The target is a DUF86 domain-containing protein from an Acidobacteriota bacterium.

Target sequence: MMVDTRIFAKRLGALEDYLQRLRSLGEASEADYLADPTIHDLAARYLHLAMEATIDIANHWISDARLRTPDTYRDSFTSLEEAGELEPDLARRLREWAGFRNVLVHDYLTIDHEIAYRAIRDDLDVLDAFRLWALGKLDPDEA

Starting minibinder sequence: MSEERKELLRYIEEQREELERKLREVGDPYEIERFRFKMLILEKIARSEEIEEAREIVKEMVADMREDVERILRRAREQ

All structures and effects described here are computed predictions, and none has been confirmed by experiment.

## Variant 1

The binder substitution p.Glu33Ala gives a lower predicted affinity than the starting sequence. Glu33, in helix 2, only grazes target Glu16 and Gln20, yet with alanine no reliable complex is modelled. Such marginal contacts do not explain the loss.

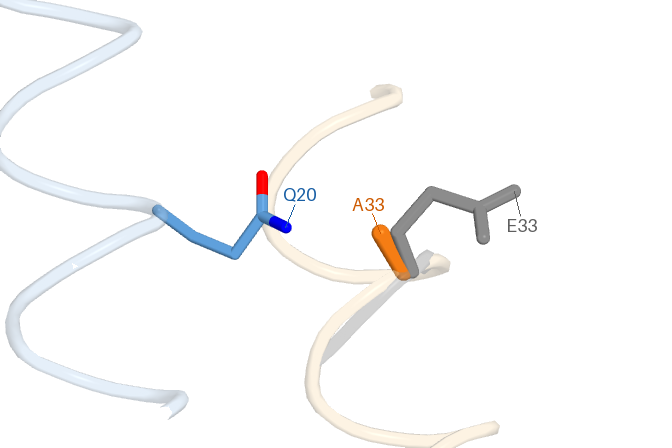
The p.Glu33Ala site near target Gln20, with the old side chain gray, the new one orange and target residues blue. Dashes in these pictures mark polar contacts in a single prediction; some don't hold up in repeat predictions, and the text doesn't count them.

## Variant 2

With p.Met61Phe, the complex is expected to be far more stable. In helix 3, Met61 rests against target Ala9, whereas phenylalanine reaches both Ala9 and Lys10. Binder Ile45 also gains contact with target Thr5, while binder Glu60 stops packing against target Arg6. The rigid ring probably covers the small alanine and the lysine's hydrocarbon stem better than methionine does. This variant becomes the parent sequence, on which further substitutions are made.

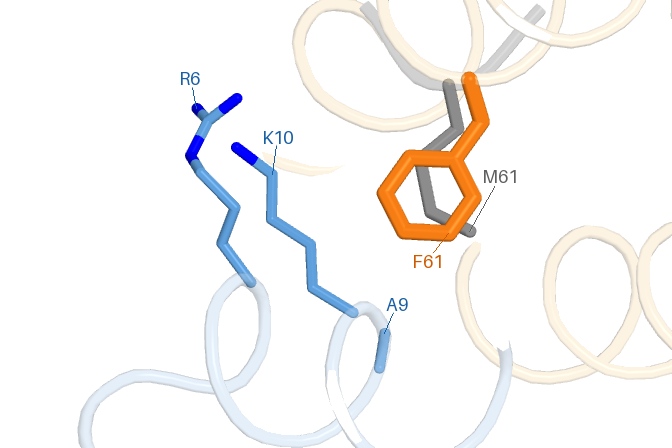
The p.Met61Phe site with target Arg6, Ala9 and Lys10.

## Variant 3

As a result of p.Tyr30Arg, much predicted affinity is lost. Tyr30, in helix 2, lies against target Gln20, Arg23, Ser24 and Glu27 and hydrogen-bonds to Glu27. Arginine forms a salt bridge with Glu27 but gives up Gln20. The charge pair apparently cannot replace the ring's broad contact.

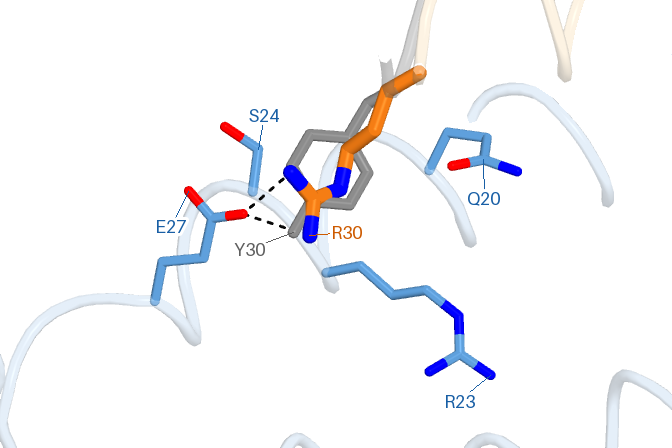
The p.Tyr30Arg site with target Gln20, Arg23, Ser24 and Glu27.

## Variant 4

The substitution p.Ser48Pro is predicted to weaken binding greatly. Ser48, at the end of helix 2, hydrogen-bonds to the backbone of target Leu138 and touches Pro140; proline keeps neither contact. Binder Ile45 and Arg47 pick up those target residues, but binder Lys44, Glu49 and Phe61 each lose an interaction. Proline may distort the helix end and shift the wider interface.

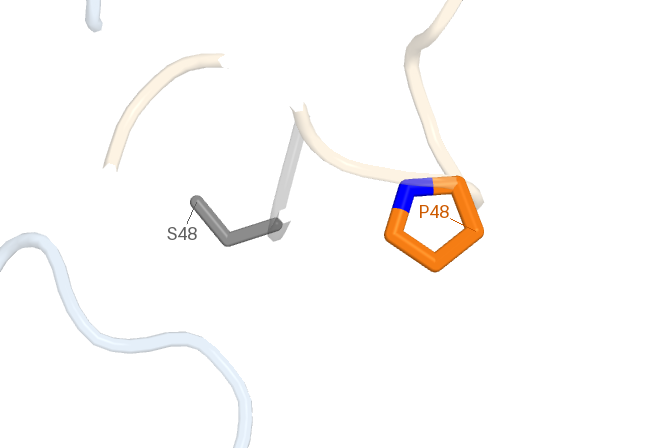
The p.Ser48Pro site, with the old binder laid onto the new pose and no target residue close enough to draw.

## Variant 5

Combining p.Phe35Leu, p.Ile45Val and p.Glu49Gln gives a higher predicted affinity than the parent sequence. In helix 2, position 35 makes no lasting target contact with either residue, and Val45 touches target Thr5 more lightly than isoleucine does. In the following loop, Gln49 preserves glutamate's packing and hydrogen bond to Thr5 without the charge. The contacts neither explain the gain nor single out one substitution. All three are carried forward.

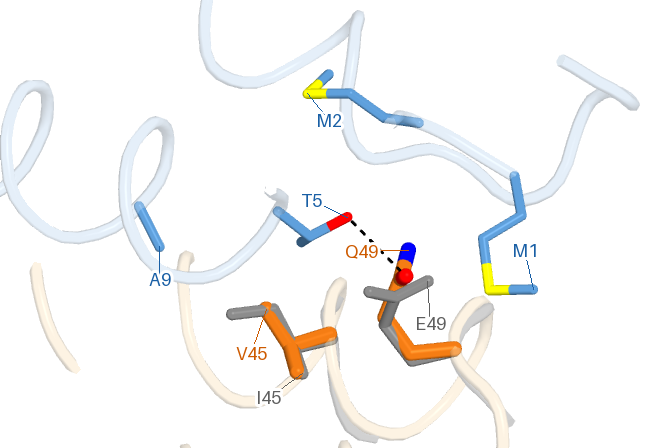
The p.Glu49Gln and p.Ile45Val sites with target Met1, Met2, Thr5 and Ala9.

## Variant 6

If the binder acquires p.Glu33Met, p.Arg47Lys and p.Glu50Arg, the complex is expected to be far less stable. In the parent sequence, Glu33 lightly touches target Glu16 and Gln20, Arg47 brushes target Pro140, and loop residue Glu50 has no consistent partner. The variant has no dependable binding pose, and these sparse contacts do not reveal why.

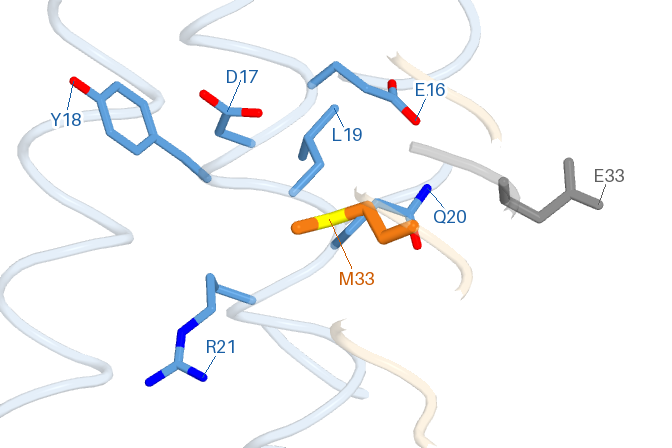
The p.Glu33Met site laid onto the earlier pose, with target Glu16 through Arg21.

## Variant 7

Together, p.Ile41Val, p.Ser48Arg and p.Glu53Asp cost much predicted affinity. Ile41, in helix 2, packs against target Ala9 and Leu12, Ser48 bonds to the backbone of target Leu138, and Glu53, in helix 3, skims target Thr5. The variant cannot be placed reliably. Reduced hydrophobic packing at 41 or crowding at 48 could each contribute.

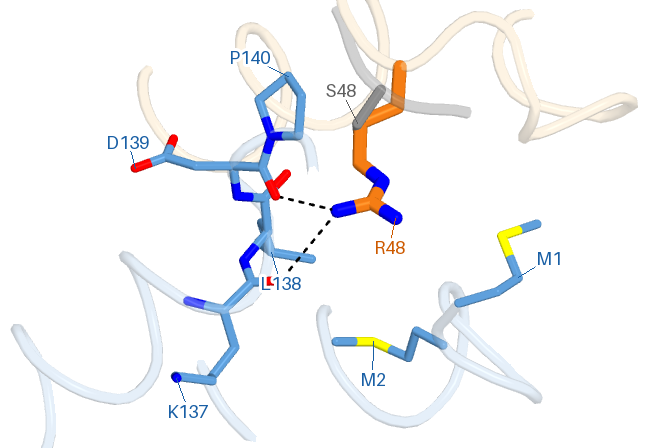
The p.Ser48Arg site with target Met1, Met2 and Lys137 through Pro140.

## Variant 8

Introduced into the current parent sequence, p.Glu33Ala is predicted to weaken binding severely. Again, slight contacts with target Glu16 and Gln20 give way to an uncertain pose. The repeat suggests that Glu33 matters in a way its direct contacts do not show.

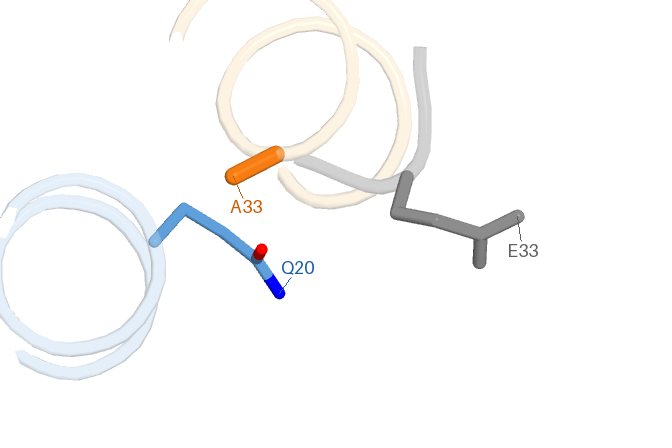
The p.Glu33Ala site laid onto the earlier pose, with target Gln20.

## Variant 9

The p.Glu53Lys variant's predicted affinity is higher than that of the parent sequence. Glutamate just reaches target Thr5, and lysine lightly touches both Thr5 and Met2. The charge reversal may suit the nearby target Asp4, although no salt bridge is modelled. Lys53 joins the parent sequence.

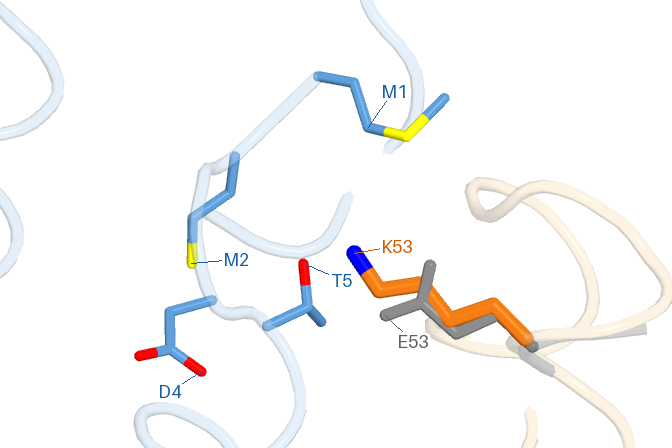
The p.Glu53Lys site with target Met1, Met2, Asp4 and Thr5.

## Variant 10

With p.Arg34Glu, p.Phe37Asp and p.Ser48Ile, the complex is expected to be much less stable. In helix 2, Arg34 pairs with target Asp17, Phe37 packs among target Leu12, Glu16, Arg131 and Leu135, and Ser48 bonds to target Leu138. No credible pose emerges for the variant. Acids facing Asp17 and Glu16, loss of the ring and loss of the serine hydroxyl are all possible causes.

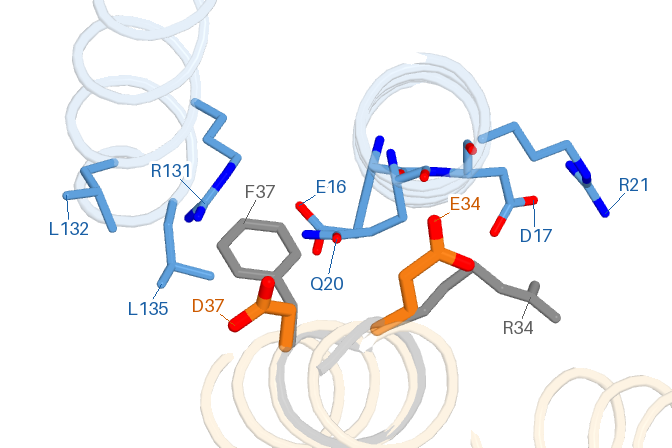
The p.Arg34Glu and p.Phe37Asp sites laid onto the earlier pose, with target residues including Glu16, Asp17, Arg131 and Leu135.

## Variant 11

With p.Glu50Arg alone, predicted affinity is neither appreciably gained nor lost. Glutamate has no stable target contact, and arginine merely brushes target Met1, so this loop position appears to accept either charge. This points toward the other substitutions in variant 6 as the source of that loss. The parent sequence keeps Glu50.

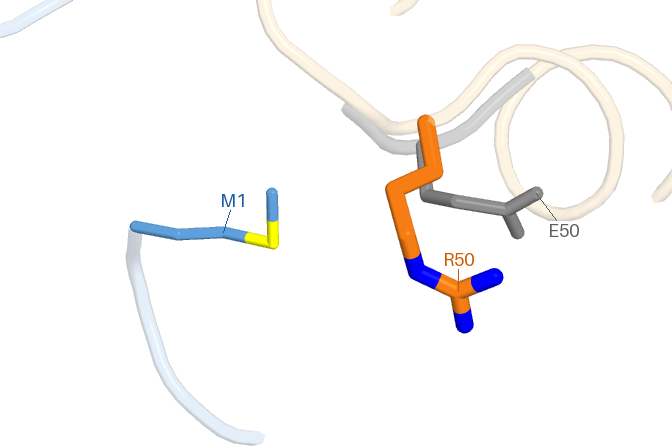
The p.Glu50Arg site with target Met1.

## Variant 12

The substitution p.Gln49Asp is predicted to leave binding about unchanged. The shorter aspartate loses the packing and hydrogen bond to target Thr5 and only grazes Met1. Binder Ser48 trades target Leu138 and Pro140 for Met1, while binder Ile57 picks up Thr5. This edge of the interface seems able to rearrange, with neither hydrogen bond indispensable. Gln49 is retained.

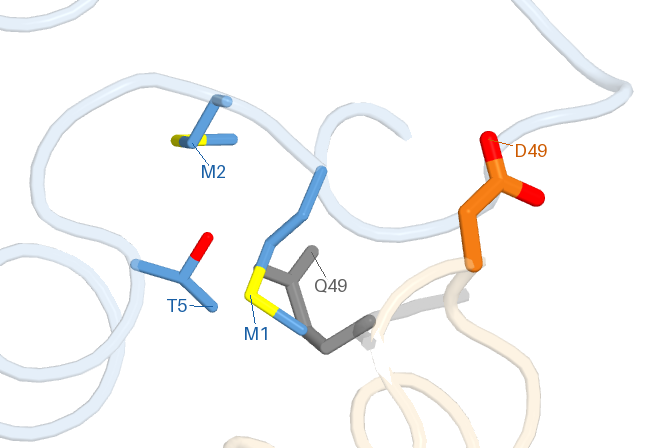
The p.Gln49Asp site with target Met1, Met2 and Thr5.

## Variant 13

The variant carrying p.Tyr30Trp, p.Leu40Glu and p.Val45Gln has a far lower predicted affinity than the parent sequence. Along helix 2, Tyr30 hydrogen-bonds to target Glu27, Leu40 packs against target Leu135, and Val45 skims target Thr5. The variant's placement is unresolved. Tryptophan lacks the tyrosine hydroxyl and glutamate is a poor partner for leucine, but the effects cannot be separated.

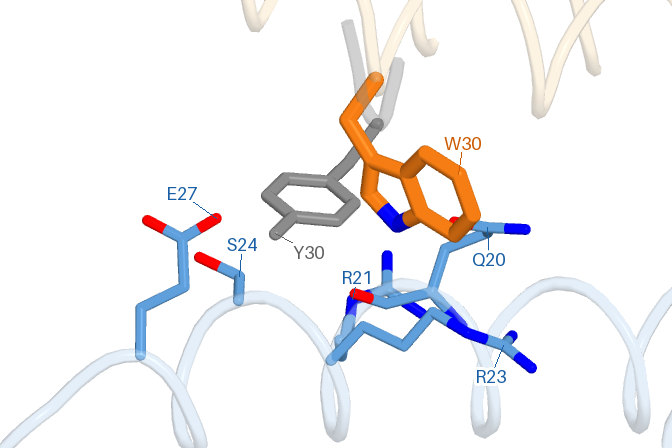
The p.Tyr30Trp site laid onto the earlier pose, with target Gln20, Arg21, Arg23, Ser24 and Glu27.

## Variant 14

If the binder takes on p.Tyr30Leu, p.Arg47Val and p.Glu60Asp, the complex is expected to be far less stable. Leucine removes the ring and hydroxyl facing target Glu27, and valine replaces a marginal contact with target Pro140. Aspartate shortens the helix 3 acid that bridges target Arg6 and Lys10. No reliable pose results, plausibly because both ends of the interface are disturbed.

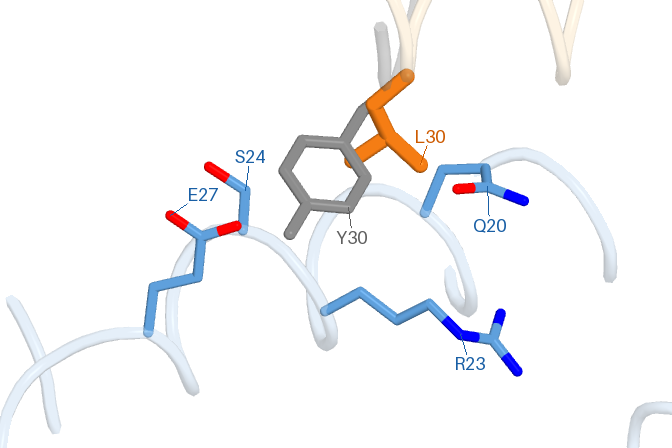
The p.Tyr30Leu site laid onto the earlier pose, with target Gln20, Arg23, Ser24 and Glu27.

## Variant 15

As a result of p.Gln49Leu, p.Glu50Ile and p.Ile57Gln, predicted affinity falls steeply. The binder adopts a different pose, with Leu49 against target Ile7 and His60 in place of glutamine's bond to Thr5. Position 50 still has no regular partner, and position 57, in helix 3, loses its packing against target Arg6. A greasier loop and a more polar helix face may together favor the shift.

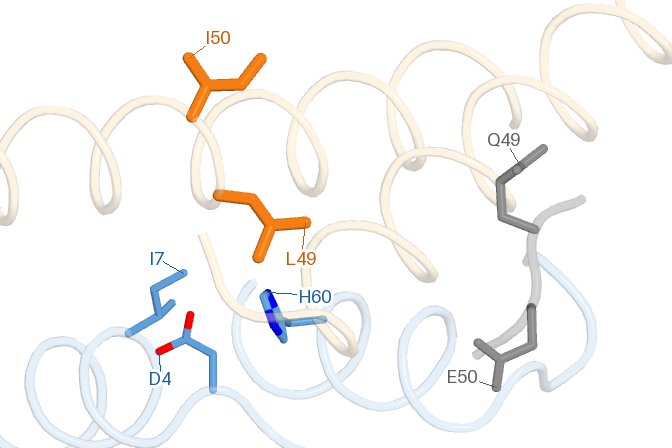
The p.Gln49Leu and p.Glu50Ile sites, with the old binder laid onto the new pose, near target Asp4, Ile7 and His60.

## Variant 16

On its own, p.Ile41Val is predicted to weaken binding greatly. Valine still touches target Ala9 and Leu12, so the contact partners do not explain the loss. With one carbon fewer, it probably fills this hydrophobic site less completely. This substitution may be enough to account for variant 7.

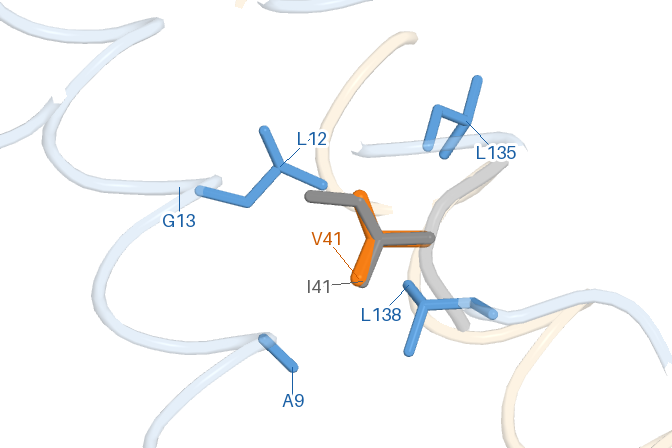
The p.Ile41Val site with target Ala9, Leu12, Gly13, Leu135 and Leu138.

## Variant 17

The p.Phe37Tyr variant's computed affinity is far below that of the parent sequence. Phe37 sits among target Leu12, Glu16, Arg131 and Leu135, and tyrosine yields no trustworthy pose. The site may lack room or a hydrogen-bond partner for the added hydroxyl.

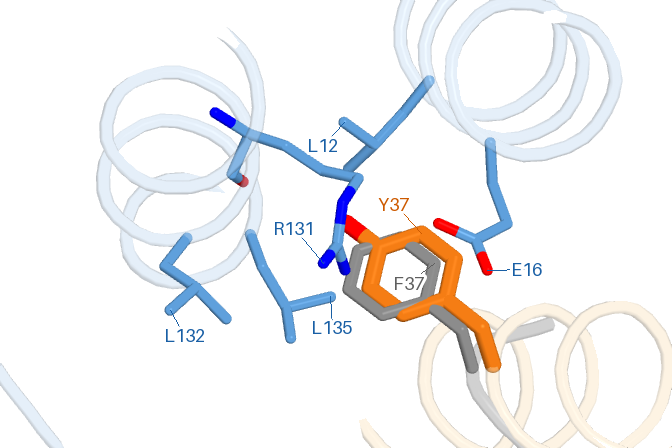
The p.Phe37Tyr site with target Leu12, Glu16, Arg131, Leu132 and Leu135.

## Variant 18

With p.Glu60Tyr, the complex is expected to be much less stable. Glu60 forms salt bridges with target Arg6 and Lys10, which neutral tyrosine cannot make, and the pose becomes uncertain. Taken with variant 14, this suggests a need for glutamate's charge and perhaps its reach.

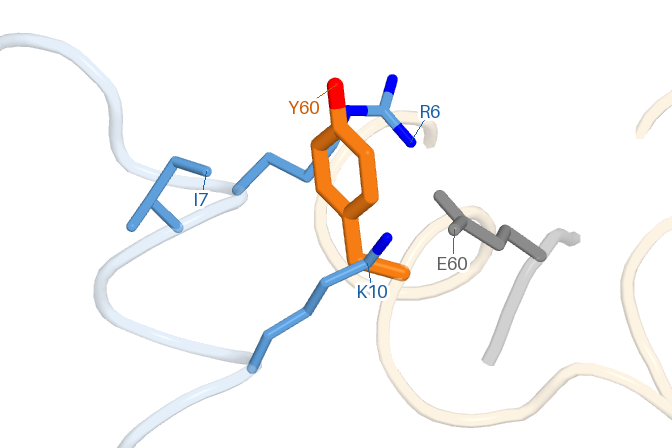
The p.Glu60Tyr site laid onto the earlier pose, with target Arg6, Ile7 and Lys10.

## Variant 19

The substitution p.Arg34Trp causes a large loss of predicted affinity. Arg34 packs against target Asp17 and Gln20 and forms a salt bridge with Asp17, despite lying near the like-charged target Arg21. Tryptophan gives no well-defined complex. As with the glutamate in variant 10, losing the charge pair is a plausible cause, and the bulky ring may also fit poorly.

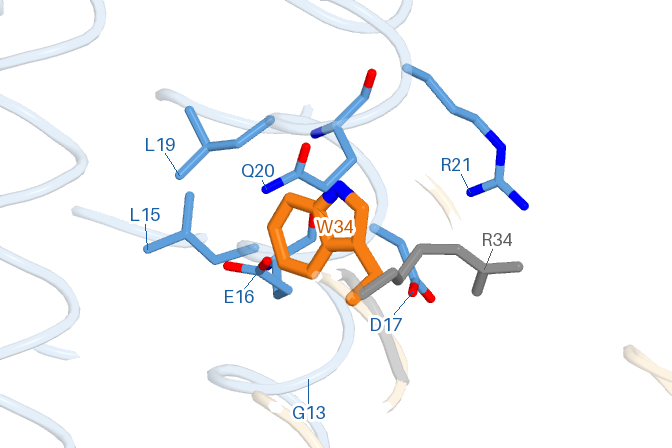
The p.Arg34Trp site laid onto the earlier pose, with target residues including Glu16, Asp17, Gln20 and Arg21.

## Final design

The best design is variant 9, which carries p.Phe35Leu, p.Ile45Val, p.Glu49Gln, p.Glu53Lys and p.Met61Phe. Its interface is confidently modelled, and its predicted binding is far stronger than that of the starting sequence.

Final sequence: MSEERKELLRYIEEQREELERKLREVGDPYEIERLRFKMLILEKVARSQEIEKAREIVKEFVADMREDVERILRRAREQ

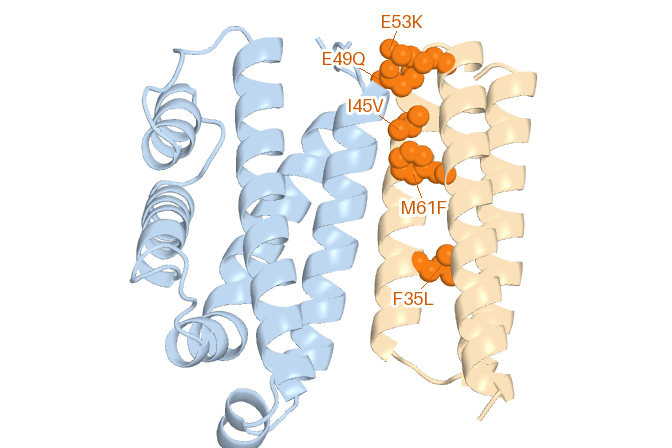
The final complex, with the target pale blue, the binder pale orange and side chains that differ from the start as orange spheres.

## What the predictions favor

The predictions favor a closely fitted hydrophobic center. Binder Phe37 and Ile41 cover target Ala9, Leu12 and Leu135, supported by Leu40, and an aromatic ring at 61 spans target Ala9 and Lys10. Even an added hydroxyl at 37 or one carbon fewer at 41 is strongly disfavored.

Around this center, the predictions favor complementary charges: binder Arg34 for target Asp17, and binder Glu60 for target Arg6 and Lys10. Binder Lys38, Lys44 and Glu56 add salt bridges to target Asp17, Asp139 and Arg6, respectively, although these positions are not varied. In the binder, tyrosine is preferred at 30 for packing and hydrogen bonding to target Glu27, glutamate at 33 for unclear reasons, and lysine over glutamate at 53.

Binder loop positions 49 and 50 tolerate the single polar substitutions tried. The changes to avoid are proline at 48, loss of the charge pairs at 34 and 60, and reduced or more polar packing in the center.